Reshaping a nanobody against a regulator of SigK

The target is a regulator of SigK from Flavobacteriales, and the sequence used here may be just one domain of it.

Target sequence: MMDKKMLLENGLLAQYVLGELNAKDREQIEQLLASDAELKAHFDQLEADFEQLGQDNAIAPPAAVKSQLLDAIKSSASNDTKVVHLQPKNNTKWYLGIAASIAAFLLAGSFWMYNQLNDVKQQLQTVESNNTELNTTIEVLNKELQDTNTFYTAIVNPDTEQYILKGNDLLPEAKVVSYVNHKTKSVVINTERLPKLDADHDYQMWADVEGEMINMGVISKDKNLMTMAYIDHAESLNITIEPAGGNDHPTVEKLVTNVYIN

The binder is a nanobody of 117 residues, numbered sequentially along the chain rather than by an antibody scheme.

Starting design: QVQLQESGGGLVQPGGSLRLSCAASGSISEIKWAGWYRQAPGKQREPVAISYSRDNTRYAEPVKGRFTISRDNAQNKVYLQMNSLKPEDTAVYYCWLLFTPTFSTSWGQGTQVTVSS

Co-folded model of the target and the binder:
């Protein structure tokens, strides 16, 4: 029997969002979502987190691939061997005219070949540049795929628990979703609903362990999904506004979100 | 809504002592974090002493060794023992509390401490 607690604690919501469940389980989850507003709120946040993960890692296909193999200069292997036999005749003025004509022809041919070489050289440089850009794009895509897979695996793990840090009176609209796995010792957070700070301040996350506030990391301004340090025996997760770069202890009057965890 | 009442402020000579008290009243709540702050004339409010738990406290450098924060969670009270007072300790002292499980916060209205001969 599937219930709300089982759904929230076993990663079944994440499997549902990704279409990995059979029709029976999907039907049960849909009925529970229709009847429970808290469960629906967790589902909506999880769906938004997956959508944001896709957006943060989306890369347009590189256009440079389109011409690498088609730019090869081919089919102009023409090799005309022409042997010219000059007879020893005694008209020097006439031979100067013939020699000048041959020289002019050779210069024209050399100029034409020089231009062809430069064209091929430019095409080679373009192909090399496109190949470098393509390889760079492939490396970026592979890294983003690895990062996406890391977050996906952390979120869908059956032992991962979702905790929503709601804003307090200082930031009532703030909301941070944490995905905590006590077995793999991992924490992933979504900070999309955390208001931006100026350049002189950062958010910092803390775990409360029997009154000791242990640093979990400074929250990046560049991304909305990130990992934080896992802290054993945390009783609550807390976010404060700190000076840029963070602090070695929390500025407690600047607490803006928190949640109890078991 | 929890309300905070500070007491124990006043005029004292340099080298003297005062004990500030902060009493919380209102809805049933447990103190999680407690702090004393001060604001001297023309300056910003600054932390003086923070209690994260009964045994985990932090003090501003100018007051280390002279001030001690303590609490009585059963009575919802927080204290600041101020010893070896100096003229630069003259300020309005504010109590700040964070309560569990709601994580609500409250500030006191402040109590004046004046250190002069």
């Amino acid at each position: 029997m599937m219930d709300k607690k089982m759904l929230l604690e076993n990663g079944l919501l994440a499997q549902y969002v990704l279409g990995e469940l059979n029709a029976k389980d999907r039907e049960q989850i849909e009925q529970l979502l229709a009847s429970d507003a808290e469960l629906k709120a967790h589902f909506d946040q999880l769906e938004a987190d997956f959508e944001q993960l896709g957006q943060d890692n989306a890369i347009a296909p590189p256009a440079a691939v389109k011409s690498q193999l088609l730019d090869a200069i081919k089919s102009s292997a023409s090799n005309d061997t022409k042997v010219v036999h000059l007879q020893p005749k005694n008209n020097t003025k006439w031979y100067l005219g013939i020699a000048a004509s041959i020289a002019a022809f050779l210069l024209a041919g050399s100029f034409w070949m020089y231009n062809q070489l430069n064209d091929v050289k430019q095409q080679l440089q373009t192909v090399e540049s496109n190949n470098t850009e393509l390889n760079t794009t492939i490396e970026v895509l592979n890294k983003e795929l690895q990062d996406t897979n890391t977050f996906y695996t952390a979120i869908v793990n059956p032992d991962t628990e979702q905790y929503i840090l709601k804003g307090n009176d200082l930031l009532p609209e703030a909301k941070v979703v944490s995905y905590v796995n006590h077995k793999t010792k991992s924490v992933v957070i979504n900070t999309e609903r955390l208001p931006k700070l100026d350049a002189d301040h950062d958010y910092q996350m803390w775990a409360d362990v029997e009154g000791e506030m242990i640093n979990m990391g400074v929250i990046s301004k560049d991304k909305n999904l990130m990992t934080m340090a896992y802290i054993d025996h945390a009783e609550s997760l807390n976010i404060t506004i700190e000076p840029a770069g963070g602090n070695d202890h929390p500025t407690v009057e600047k607490l803006v979100t928190n949640v109890y965890i078991n | 809504q929890v309300q905070l009442q500070e007491s124990g402020g006043g005029l004292v000579q340099p080298g003297g002592s005062l004990r500030l008290s902060c009493a919380a009243s209102g809805s049933i709540s447990e103190i999680k974090w407690a702090g004393w702050y001060r604001q001297a004339p023309g300056k910003q409010r600054e932390p003086v002493a923070i209690s994260y738990s009964r045994d985990n406290t932090r003090y501003a450098e100018p007051v280390k060794g002279r001030f001690t924060i303590s609490r009585d969670n059963a009575q919802n009270k927080v204290y600041l023992q101020m010893n070896s007072l100096k003229p630069e300790d003259t300020a309005v002292y504010y109590c700040w509390l964070l309560f569990t499980p709601t994580f609500s916060t409250s500030w006191g209205q402040g109590t004046q401490v004046t250190v002069s001969s």

The site combines target strands, which carry Asp208, Met213, Glu235, Asn258 and Tyr260, with loops around Asn168, Gly211 and Val252. All structures and binding outcomes here come from computer prediction, not measurement. Each variant is made from the best design so far, the incumbent, and compared with it.

The first variant is I50V+T100R+T105N. The binder's Ile50, in CDR2, rests against target Val252. In CDR3, Thr100 hydrogen bonds to target Tyr260, while Thr105 has no lasting contact. The combination likely favors complex formation and becomes the incumbent. Val50 still meets Val252, Arg100 only grazes target Glu235 and Tyr260, and Asn105 stays clear. The backbone of binder Pro101 gains a hydrogen bond to Tyr260, and binder Trp33 leaves target Asn238. CDR3 may sit better, but no single edit can take the credit.

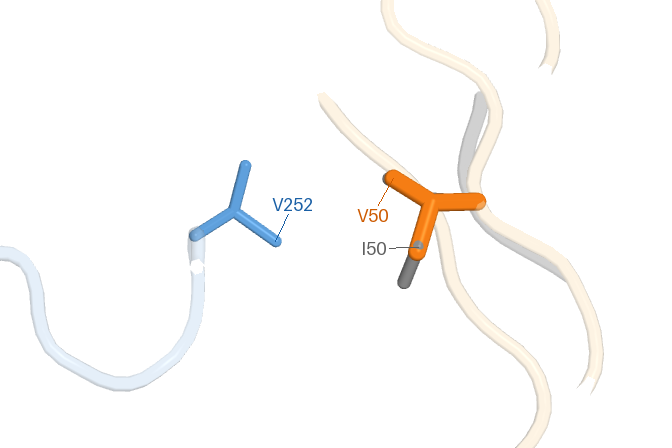
I50V beside target Val252, with the old side chain gray, the new one orange and target residues blue. The close-ups each come from a single predicted structure, whose polar contacts are dashed; the text goes by what most predictions agree on, which may be fewer bonds.

Next comes K32W, in CDR1, where the binder's Lys32 forms a salt bridge with target Asp208. Given this edit, the binder is predicted to bind worse, so the edit is dropped. Trp32 lies against target Asp208 and Met213, binder Leu98 meets target Leu255, and binder Arg100 takes over the salt bridge. The contacts do not explain the loss, though a second large ring next to binder Trp33 may be hard to fit.

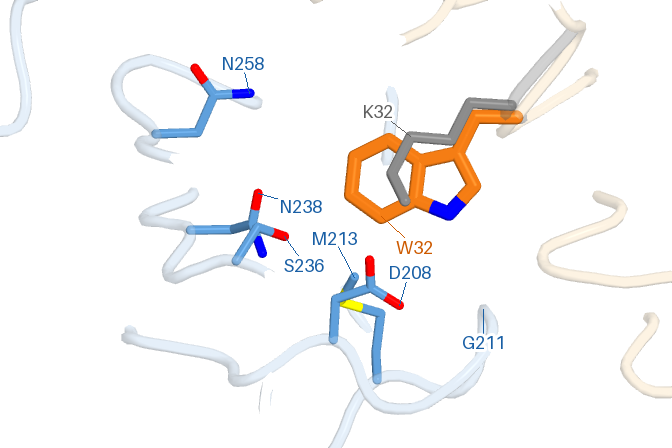
K32W with target residues including Asp208 and Met213.

V50F puts an aromatic ring where the binder's Val50 touches target Val252. The variant is predicted to bind far less strongly than the incumbent, and no reliable pose emerges. Both isoleucine and valine fit here, so phenylalanine is probably too bulky for the space.

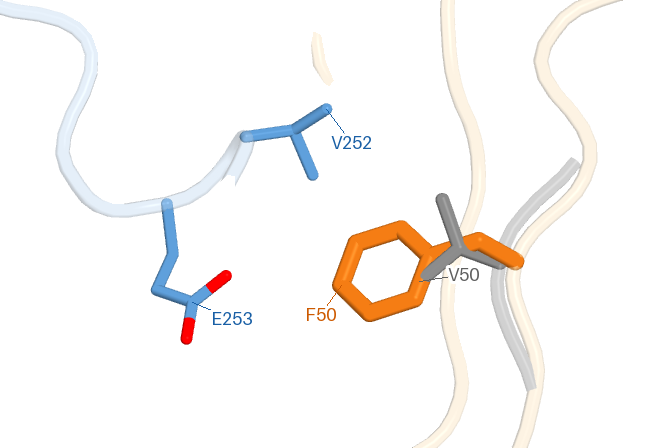
V50F laid onto the earlier design's pose, near target Val252 and Glu253.

W33I+P101E alters two loops. The binder's Trp33 spans target Met213, Val252 and Leu255, and Pro101 bonds through its backbone to target Tyr260. The pair likely favors the complex and is carried forward. Ile33 touches only Val252, and Glu101 has no persistent partner. Binder Arg100 now lies along Tyr260 and makes the backbone hydrogen bond, while binder Phe103 trades its Tyr260 contact for a backbone bond to target Asn168. Removing either bulk or proline's rigidity could let CDR3 settle differently.

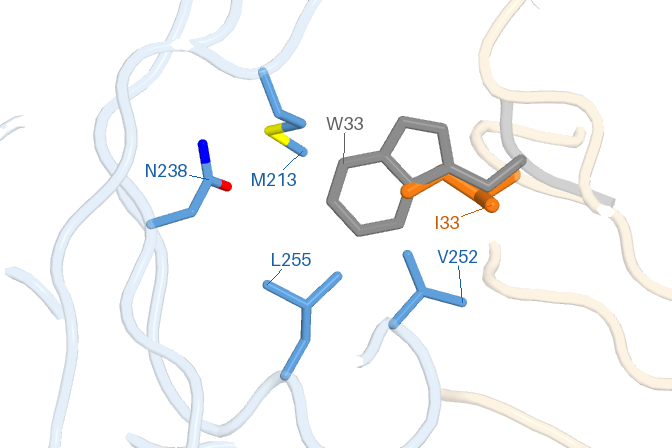
W33I with target Met213, Asn238, Val252 and Leu255.

S104Y enlarges a CDR3 serine that just brushes target Asp169. With this edit the binder is expected to bind far worse, and the variant is discarded. There is no trustworthy pose to inspect, but a tyrosine may lack room beside this target loop.

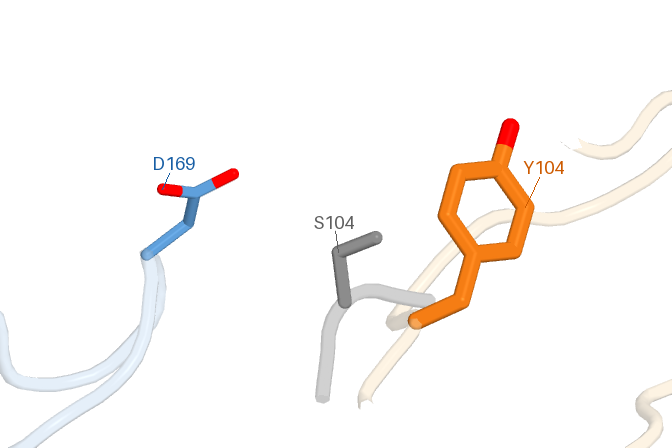
S104Y near target Asp169.

L98Y+F103I stays in CDR3. The binder's Leu98 lightly touches target Leu255, while Phe103 nestles among target Asn168, Leu255, Thr257 and Asn258 and bonds to Asn168 through its backbone. Predicted binding is far weaker than the incumbent's, with no dependable pose. Crowding at 98, loss of the broad ring at 103, or both could be responsible.

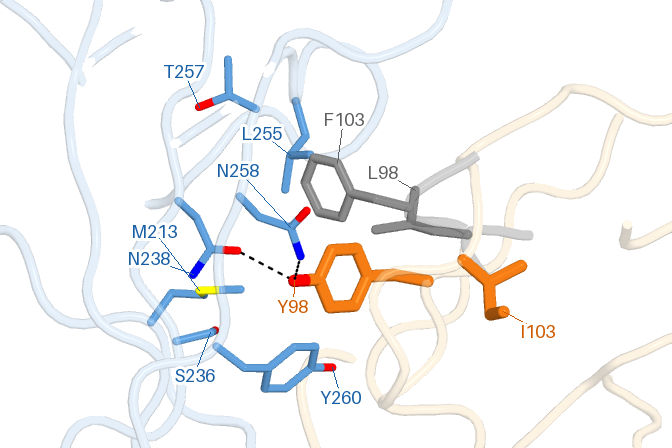
L98Y+F103I with target residues including Leu255, Thr257 and Asn258.

K32W is now tried in a binder carrying Ile33 and Glu101, where Lys32 still pairs with target Asp208. Here the edit likely favors complex formation, and the variant becomes the incumbent. Trp32 again covers target Asp208 and Met213, but this time CDR2 gains contacts too. Binder Ser53 hydrogen bonds to the backbone of target Gly211, and binder Arg54 leans on target Glu210 and forms a salt bridge with target Glu235. Plausibly the smaller Ile33 leaves room for the ring to take over Met213, although Glu101 could also matter. The same edit can have opposite effects in different backgrounds.

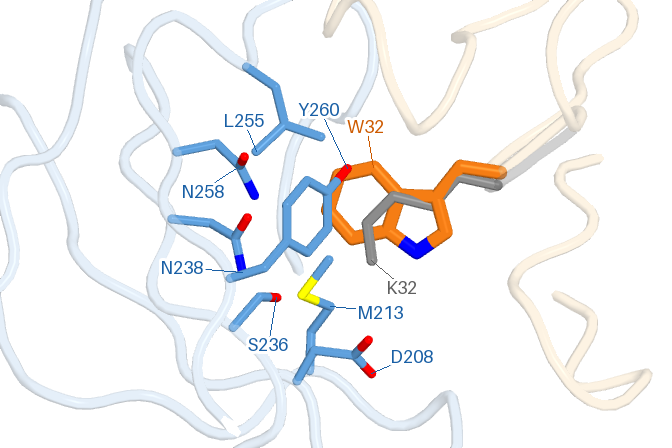
K32W with target residues including Asp208, Met213 and Leu255.

R100V replaces the binder arginine that lies along target Tyr260 and bonds to it through the backbone. This change is predicted to make binding far worse, and it leaves no convincing pose. Valine keeps the backbone atoms, so the long side chain probably matters, perhaps by covering the tyrosine ring. The similarly short threonine gave a pose in the starting design, but with different neighbors.

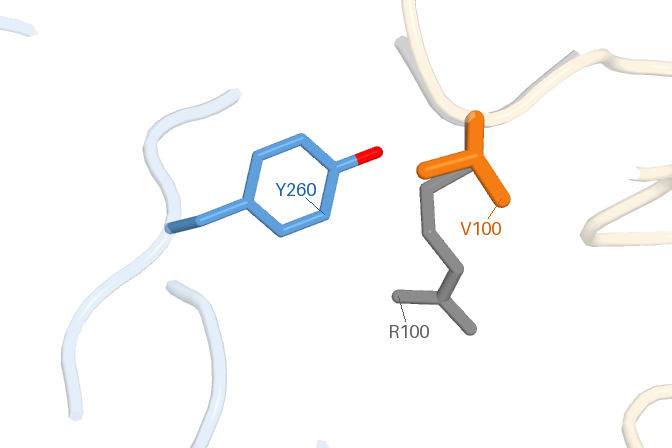
R100V laid onto the earlier design's pose, beside target Tyr260.

R54K keeps the positive charge of the binder residue that meets target Glu210 and Glu235. The variant is expected to bind less strongly than the incumbent and is set aside. Lys54 holds no stable contact. Binder Ser53 loses target Gly211 and binder Leu98 loses target Leu255, although binder Arg100 gains a salt bridge to target Asp208. Charge alone seems insufficient, and arginine's reach and flat, hydrogen-bonding tip may be what secures the glutamates.

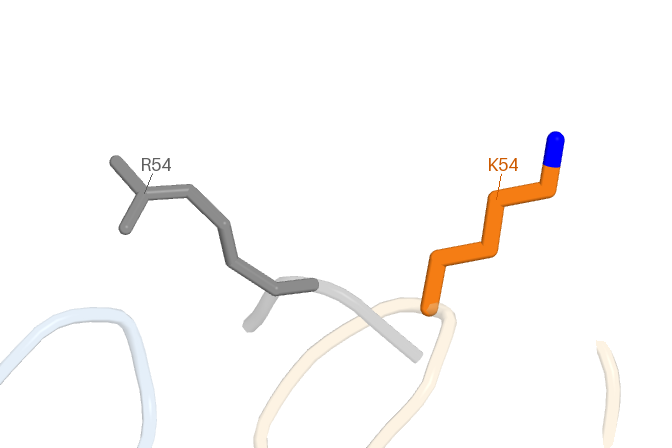
R54K with the old binder laid onto the new pose, where no target residue is close enough to be drawn.

I33Y+F103V+S104D follows. The binder's Ile33 touches target Val252, Phe103 sits against target Asn168 and the stretch from Leu255 to Asn258, and Ser104 skims target Asp169. Together the edits likely disfavor the complex by a wide margin. Tyr33 keeps Val252, but Val103 covers only Leu255 and Asn258, with a backbone bond to Asn168. Asp104 bonds to the backbone of Asp169 yet brings two negative charges together. Binder Val50 and Leu98 also lose their contacts. Thinner packing and repulsion are both plausible causes, and this variant cannot separate them.

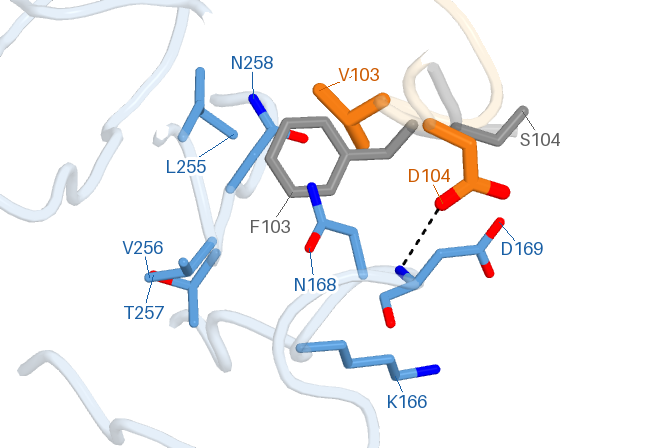
F103V and S104D with target residues including Asn168, Asp169, Leu255 and Asn258.

I33W+V50I+R54E restores two starting residues, both at binder positions touching target Val252, and reverses the charge that faces target Glu210 and Glu235. So edited, the binder is predicted to bind far worse, and the incumbent stays. Ile50 keeps Val252, and Trp33 reclaims target Met213 and Leu255 while binder Trp32 loses Met213, suggesting that the rings compete. Glu54 finds no partner, as might be expected near other acids, and the bond from binder Ser53 to target Gly211 disappears. Either problem could contribute.

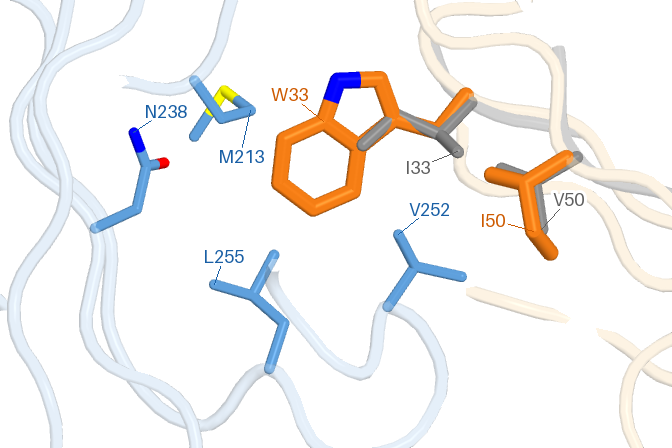
I33W and V50I with target Met213, Asn238, Val252 and Leu255.

Y52L+R58Y changes CDR2, where the binder's Tyr52 lies across target Met213 and Val252 and Arg58 rests on target His249. The variant's modelled binding falls far below the incumbent's, and no credible pose is found. Leucine may cover too little of the hydrophobic patch, or tyrosine may fit poorly by His249, but neither edit is tested alone.

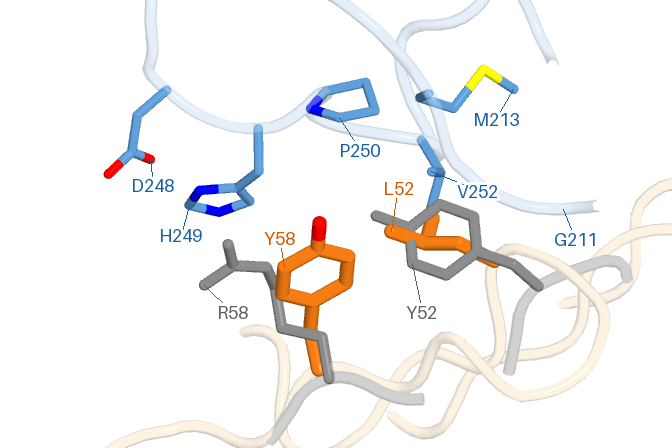
Y52L+R58Y laid onto the earlier design's pose, with target residues including Met213, His249 and Val252.

F103N puts a small polar residue in place of the binder ring that contacts target Asn168 and Leu255 through Asn258. It likely disfavors complex formation strongly. Asn103 hydrogen bonds to the backbone of target Lys166 but gives up all that packing. Binder Tyr52 gains a bond to the backbone of target Pro250, while binder Ser53 and Arg54 let go of their partners. As the isoleucine and valine variants hinted, this spot seems to need a broad nonpolar side chain.

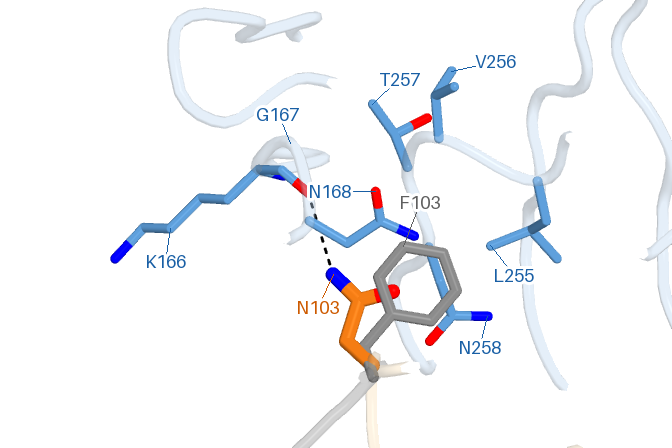
F103N with target residues including Lys166, Asn168 and Leu255 through Asn258.

R54Y swaps the binder arginine at target Glu210 and Glu235 for a neutral aromatic. With it, the binder is expected to bind far worse, and no pose can be assigned with confidence. Tyrosine cannot form the salt bridge, and together with the lysine and glutamate variants this suggests that both arginine's charge and its shape count.

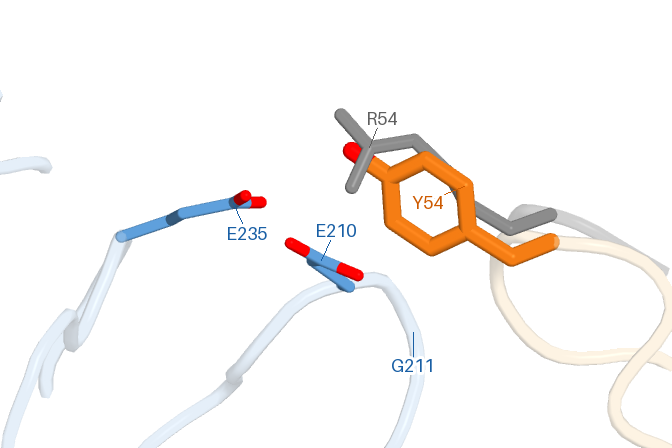
R54Y laid onto the earlier design's pose, near target Glu210, Gly211 and Glu235.

The best design overall is the seventh variant, which carries K32W+W33I+I50V+T100R+P101E+T105N relative to the start. It is predicted to bind far better than the starting design, with a confidently modelled interface.

Final design: QVQLQESGGGLVQPGGSLRLSCAASGSISEIWIAGWYRQAPGKQREPVAVSYSRDNTRYAEPVKGRFTISRDNAQNKVYLQMNSLKPEDTAVYYCWLLFRETFSNSWGQGTQVTVSS

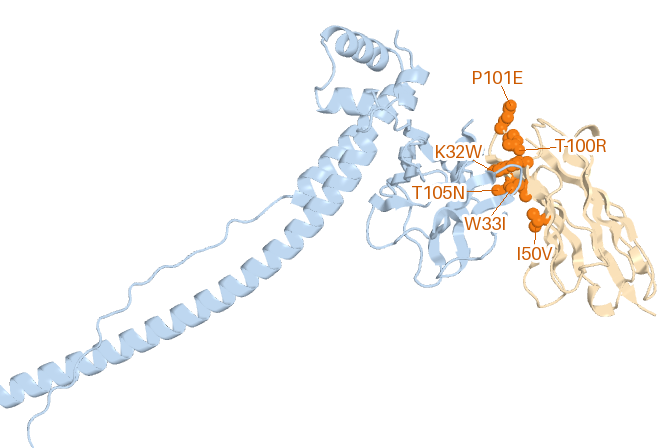
The whole final complex, with the target pale blue, the binder pale orange and side chains that differ from the start as orange spheres.

For this target, the predictions favor nonpolar packing of the right size, flanked by arginines. On the binder, that means Phe103 along the target's Leu255 to Asn258 stretch, Trp32 over target Met213 with the smaller Ile33 next door, and a compact Val50 with Tyr52 at target Val252. Binder Arg54 suits target Glu210 and Glu235, and binder Arg100 suits target Tyr260. Binder Tyr37, Trp96 and Trp107 around target Glu253, and Ser53 and Asn56 at the backbone of target Gly211, complete the modelled interface but were never varied.

The predictions argue against bulky rings at binder positions 50 and 104, tryptophans at both 32 and 33, shrinking 100 or 103, and replacing Arg54, even with lysine. An acid beside target Asp169 also looks unfavorable, though it was tried only alongside other edits.